# Fitting a minibinder to 7-cyano-7-deazaguanine synthase

A shallow protein surface poses an awkward chemical problem. Its greasy patches offer something to bury, but they lie among charged and polar groups that give up water reluctantly. A binder has to cover the first kind while accommodating the second. Here the surface belonged to 7-cyano-7-deazaguanine synthase from Solirubrobacterales, and the binder was a 66-residue miniprotein.

Target sequence: MSDLVLCSGGIDSATLAAQLSNVGETPELCFIDYGQPAAGGEFRSVCSIAKNLRMSVLRTHVAGLDVPDKGEITARNLMLITLALAMRPSARSIALGIHAGTGYRDCSLEFVDLIQKVLDFHRDGTCRLVAPFVDWSKADVLALAIVLDVPIELTHSCESGDEPCGSCRSCRDREVLLAG

Starting binder: RKIKFKKTDSKVKKVLKRYYKRFGGSPSSSSDSDDDDDEELEELLKNFEKKIEESEDELLEQFRGN

In silico complex, binder last:
């Protein structure tokens, strides 16, 4: 049986992976390159986080998508969850670090409940979609990263490319954490 | 094996209060008084500690089987 964490190399998914490590779990970190501009930086961060947490990395690539500059695509989390299940058809759990306050419909408890029904249709209740931060604020997630001493320097949070741009919301959040 | 949030490294608590004031609170802090802010932040930290415990319980339940 396998346990998966959808990991983009950002602070949210790194914090989820660190929390799982803290409670004695060693899931696979699942990274999906669907053509997003930051894919290179994201993957390097996933590998660094996995090495830090002594976890393995599962990677796949989706060709043929017309991905915008910020990497936002319709039904992104649905696609990621579906691919994770396809890569590990016997997965017992698929976890993701979505949280409240993003404005995205696929970062909500309603989304989690809908997808759980789809998983139950295919897996007869043997695969759990796990989103422990879904009702948490961004501040709560960042606070947990502090508590767990998540190595923020290993994370990638820039939305624009392989290097921090310094101006996107994710870069600004990272700067606050690093300033201590 | 259950991992509990460790209370009260005062350095960590101070850092958490700073981050919650900046990210978790309304910009409408109603008082310049540090005492009023500290009481609200202490309650927020207690709620956060409860969230940690609940999320740990959920993860252990979902990942280790029932």

Every structure and outcome below was computed, and none was measured.

In the starting model, the binder's first helix lay along the target's A139, A143 and I146, reaching over to V176. Its second helix ran from target W136 past Q19 and L20 to the strand residues S93 and V130. Each design was made from, and compared with, the best so far, called the parent.

## 1. F63Y

With F63Y, the prediction was essentially unchanged. Binder F63, late in the second helix, sat among target D3, L20, E25, S93, A95 and V130. Tyrosine kept most of those neighbours and made a hydrogen bond to S93, but lost A95 and the backbone hydrogen bond to target R92. This partly polar site seemed to accept either ring, and the parent stayed.

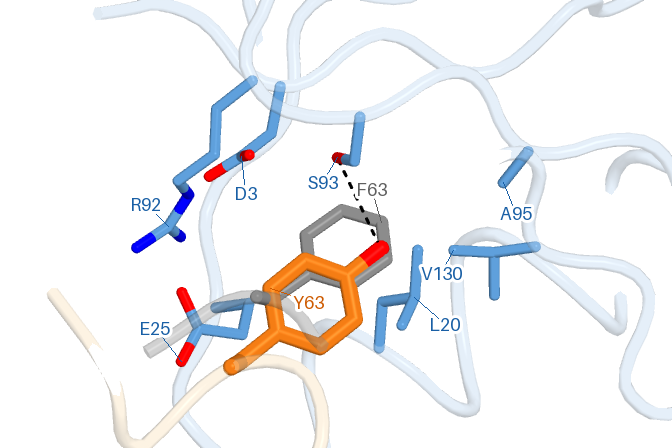
F63Y near target D3, L20, E25 and S93, with the old side chain in gray, the new one in orange and target residues in blue. Dashes in these pictures mark polar contacts in a single prediction; a bond that most other predictions lack is treated as absent in the text.

## 2. I3V/F48I/I52L/L60A

I3V/F48I/I52L/L60A came out far behind in the prediction. In the parent, binder I3 met target N22, F48 covered the stretch from W136 to V147, I52 touched L144, and L60 rested on V23. The variant could not be placed reliably, so its contacts are unknown. Trimming or reshaping several hydrophobic side chains at once may have removed too much support, and the set was dropped.

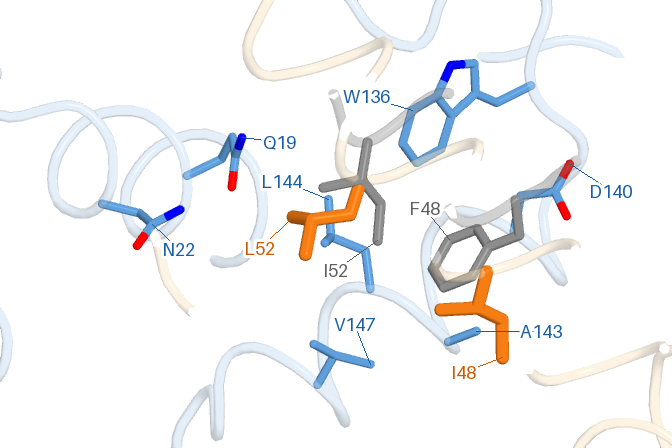
F48I and I52L, shown with target W136, D140, A143, L144 and V147.

## 3. L16V/F48I/E58T

The score for L16V/F48I/E58T was about level with the parent's. Binder V16 lost leucine's contacts with target A143, I146 and V147, I48 only grazed D140 and A143, and T58 no longer reached P132. However, the binder shifted, bringing its K11 and V12 against target I146 and V12 against A143 as well. Those gains may have offset the losses. The parent was retained.

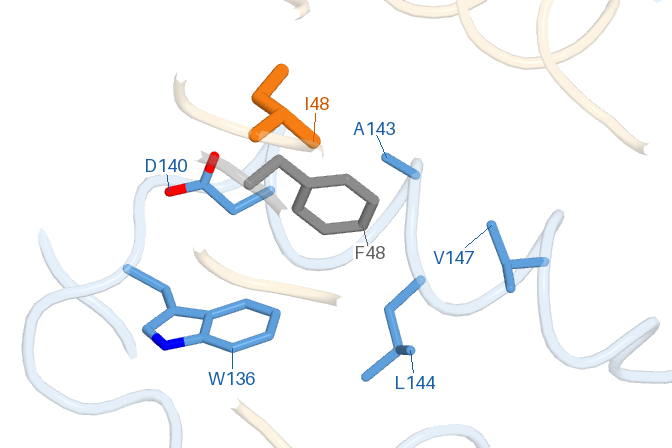
F48I beside target W136, D140, A143, L144 and V147.

## 4. K51W/S55V/Q62S

For K51W/S55V/Q62S, the predicted effect was strongly negative. All the changes fell in the binder's second helix, where K51 had formed a salt bridge with target D140, S55 a hydrogen bond with Q19, and Q62 contacts with R128 and V130. No dependable arrangement emerged for the new complex. Tryptophan cannot supply lysine's charge, nor valine serine's hydroxyl, but the blame cannot be assigned to one change. None was kept.

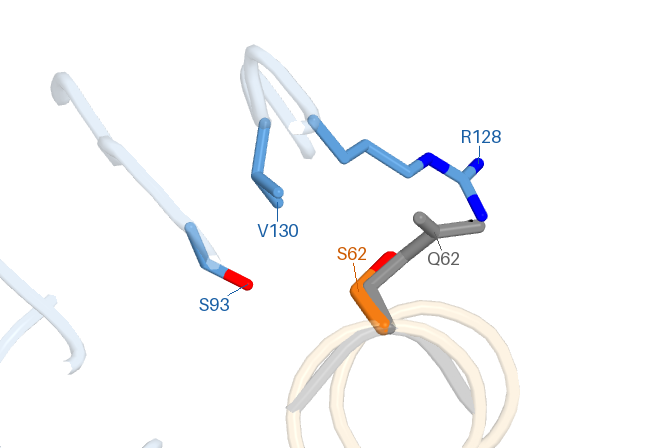
Q62S next to target S93, R128 and V130.

## 5. I3A/F63Y/R64V

I3A/F63Y/R64V made no appreciable difference to the score. Binder Y63 again bonded to target S93, this time keeping the backbone bond to R92. A3 only brushed target N22 and V23, and V64 gave up arginine's salt bridge with E25, while binder E56 gained a hydrogen bond to N22. The salt bridge thus looked dispensable in this combination, though the parent stood.

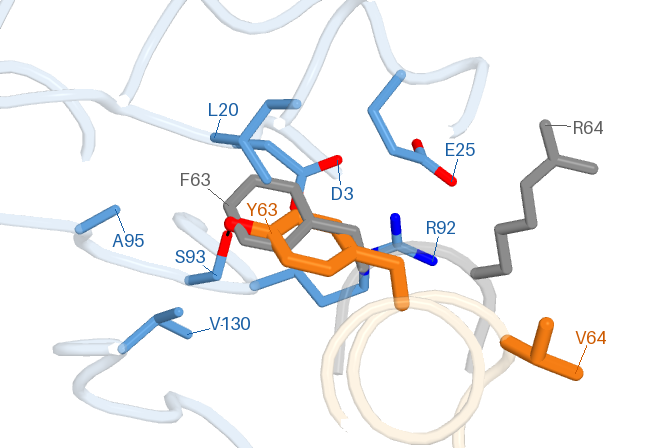
F63Y and R64V, with target D3, L20, E25, R92 and S93.

## 6. L16A/Y20W/G24N/F48L

By the score, L16A/Y20W/G24N/F48L was inferior to the parent. Binder positions 16, 20 and 24 made no lasting contact with the target, which cost the hydrogen bond from Y20 to target D140. L48 still met D140 and A143, but not W136, L144 or V147. The binder shifted here too, with its S55 reaching target W136, yet that apparently did not make up for the thinner coverage around A143. The changes were discarded.

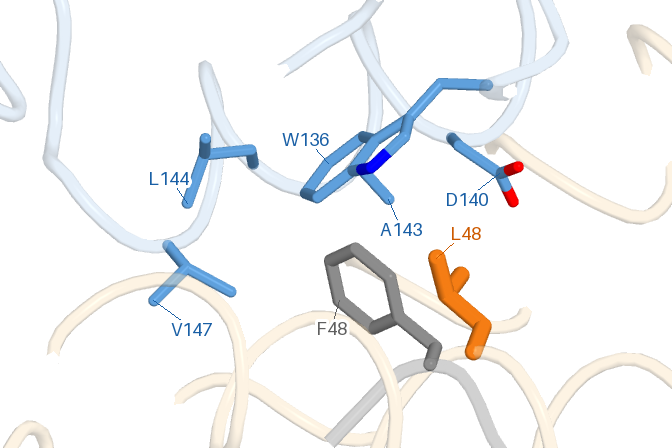
F48L against target W136, D140, A143, L144 and V147.

## 7. F5L/E56T/Q62F/F63Y

F5L/E56T/Q62F/F63Y came out ahead in the prediction. Binder F62 lay against target R92, S93 and R128, where glutamine had met R128 and V130. An aromatic face can suit arginine, whose side chain offers both a hydrocarbon stem and a flat, charged tip. T56 traded contact with target V23 for a hydrogen bond to Q19, which binder S55 relinquished. Y63 bonded to S93, and L5 kept only a faint touch on target V147.

Since F63Y alone had been neutral, the gain probably involved the other changes, though none was isolated. This design became the parent.

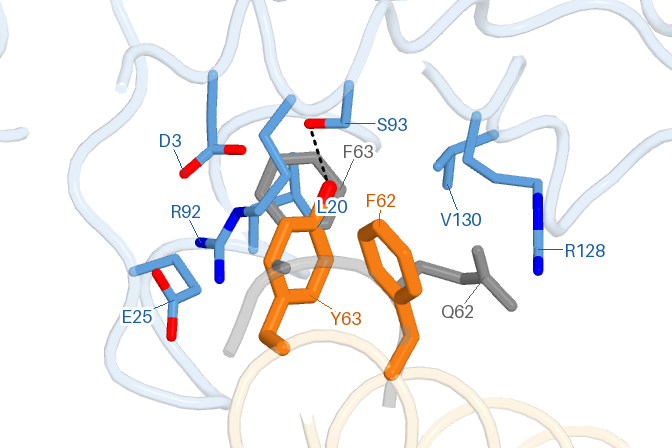
F63Y and Q62F among target D3, L20, E25, R92, S93 and R128.

## 8. V15F

The predicted effect of V15F was positive. In the binder's first helix, valine had reached only target I146. Phenylalanine extended across A139, L142, A143, I146, V176 and L177, a hydrophobic hollow between two target helices. Nearby, binder Y19 gained a hydrogen bond to target R169 and binder R22 a salt bridge with E175, although binder Y20 lost its bond to D140.

As a lone change, V15F earns the credit, most likely by filling space that valine had left empty. It was carried forward.

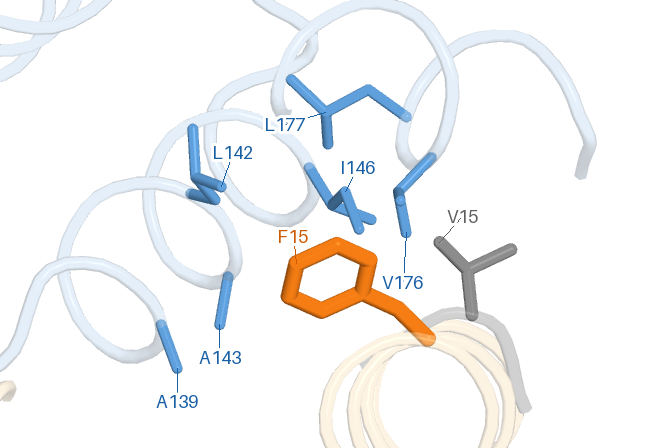
V15F with target A139, L142, A143, I146, V176 and L177, the old binder laid onto the new pose.

## 9. N66L

N66L left the prediction about where it was. The binder's final residue had touched target R92 as asparagine, and as leucine it found no stable partner. A chain end is often mobile, which may be why losing this contact mattered so little. The parent kept N66.

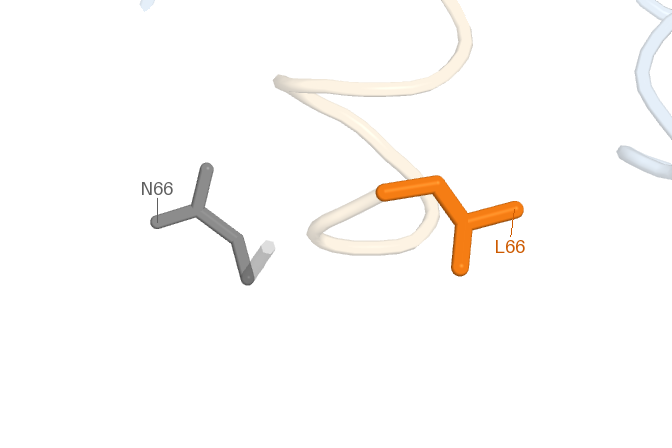
N66L, with the old binder laid onto the new pose and no target residue close enough to draw.

## 10. F15L/R22L/R64L

F15L/R22L/R64L fell behind the parent in the prediction. Binder L15 occupied much the same hollow as phenylalanine but missed target A139. L22 lost the salt bridge with target E175 and only skimmed R172 and V176. Position 64, already marginal, had no lasting contact as leucine. A less completely filled hollow and the missing charge pair are both plausible causes, and the set was not adopted.

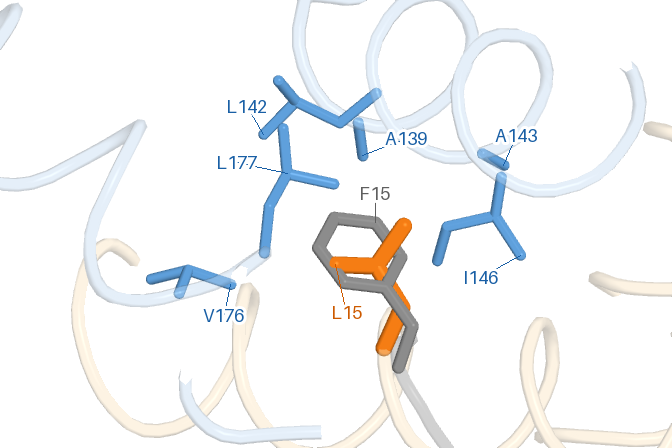
F15L among target A139, L142, A143, I146, V176 and L177.

## 11. L16F/I52Y/S55M

L16F/I52Y/S55M was superior by the score. Binder L16 had by now only a glancing contact with target A139, and phenylalanine settled against both A139 and A143, whose small side chains leave room for a ring. Y52 kept isoleucine's contact with target L144 and added a hydrogen bond to N22. Flexible M55 lay against target Q19, P132 and W136, which serine had scarcely reached. Binder F48 also regained W136.

Each larger side chain appeared to close a gap, though their separate contributions are unknown. Together they formed the new parent.

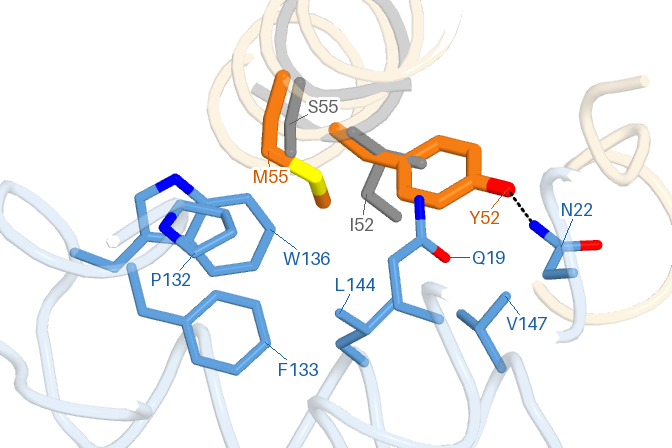
S55M and I52Y near target Q19, N22, P132, W136 and L144.

## 12. V12K/F23L/K51R/F62R

The predicted effect of V12K/F23L/K51R/F62R was large and negative. Binder K12 gained a salt bridge with target D149, R51 kept the one with D140, and R62 made hydrogen bonds to Q116 and the backbone of L129. But R62 left target R92 and S93, and L23 touched A139 instead of R172 and V176. Binder I3, T8 and K11 lost contacts too.

Exposed polar bonds compete with water and may have been poor payment for two aromatic rings. R62 also put a positive charge beside target R128. The parent remained.

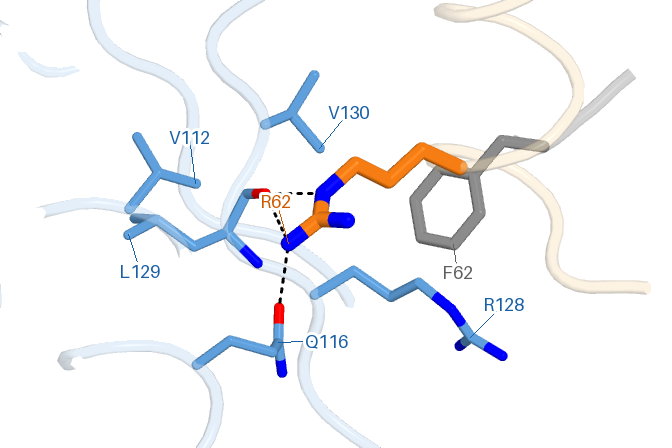
F62R with target Q116, R128, L129 and V130, the old binder laid onto the new pose.

## 13. I3V/F15W/R22K/F48L

I3V/F15W/R22K/F48L proved far inferior by the score. Binder V3 kept target N22 but lost V147 and L148, and L48 retained only D140 from phenylalanine's broad footprint. W15 stayed in the hollow without touching A143, while K22 preserved the salt bridge with E175. The losses around target A143 and V147 are a likely explanation, so tryptophan cannot be judged on its own. These changes were set aside.

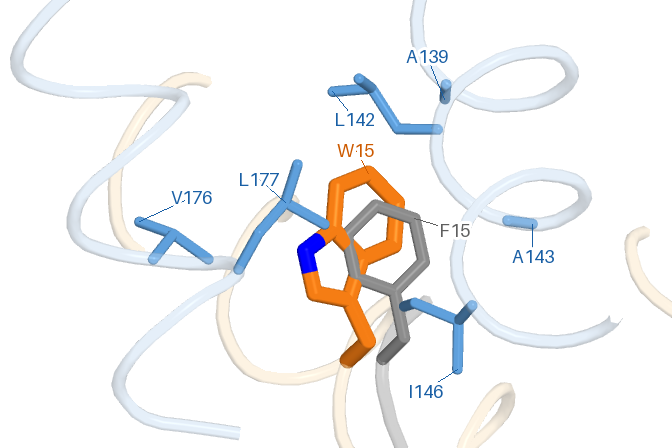
F15W beside target A139, L142, A143, I146, V176 and L177.

## 14. L59F

L59F roughly tied with the parent in the prediction. The ring kept binder L59's contacts with target Q19, L20, V23 and P132 and added V130, while binder M55 reached F133 and L144. Meanwhile, binder Y63 lost its hydrogen bond to target S93. Extra bulk seemed to rearrange an already occupied site without improving it, and leucine stayed.

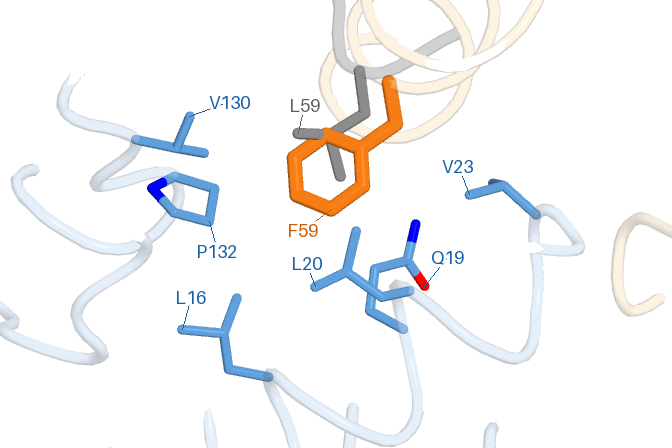
L59F with target Q19, L20, V23, V130 and P132.

## 15. D36E

For D36E, the predicted effect was negligible. Neither acid, early in the binder's second helix, made a persistent contact with the target. The change preserved the charge away from the interface, and the parent was kept.

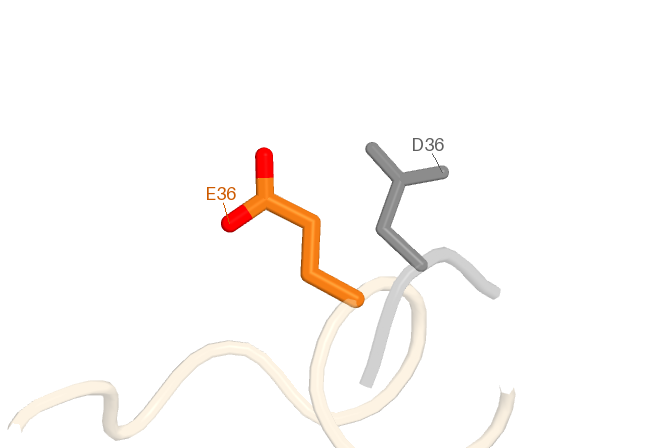
D36E, with no target residue near enough to be drawn.

## What the predictions favor

Design 11 was the best overall, far ahead of the start by the score and with a confidently modelled interface. It carried F5L/V15F/L16F/I52Y/S55M/E56T/Q62F/F63Y.

Final binder: RKIKLKKTDSKVKKFFKRYYKRFGGSPSSSSDSDDDDDEELEELLKNFEKKYEEMTDELLEFYRGN

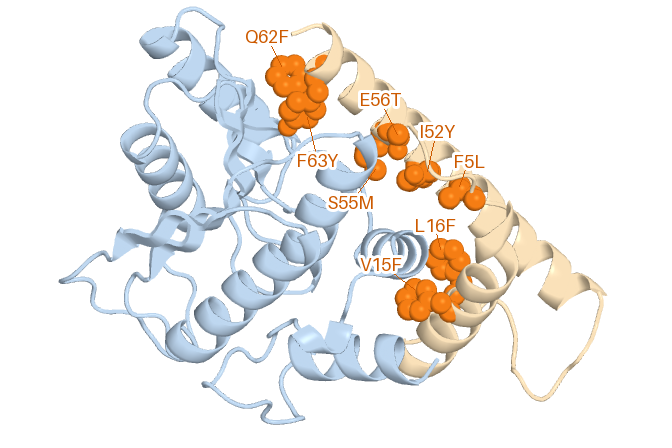
The final complex, with the target in pale blue, the binder in pale orange and side chains that differ from the start as orange spheres.

The predictions favor broad hydrophobic coverage of the target's helices. The clearest case is phenylalanine at binder position 15, in the hollow lined by target L142, I146, V176 and L177. Beside it, the best design placed binder F16 over target A139 and A143, and F48 between W136 and V147. Smaller residues at 48 always covered less and appeared in no improved design, although one, with a shifted pose, held level.

Along the second helix, the favored combinations put tyrosine at binder 52, methionine at 55, threonine at 56 and phenylalanine at 62, the last against target R92 and R128. Position 59 accepted leucine or phenylalanine, and 63 either phenylalanine or tyrosine. The best design also paired binder R22 with target E175 and binder K51 with target D140, though neither pairing was tested alone.

The predictions argue against shrinking several hydrophobic contacts together, or giving up aromatic coverage in exchange for exposed polar bonds. Changes at binder 36 and 66 offered nothing, and added bulk appeared most useful where a gap remained to be filled.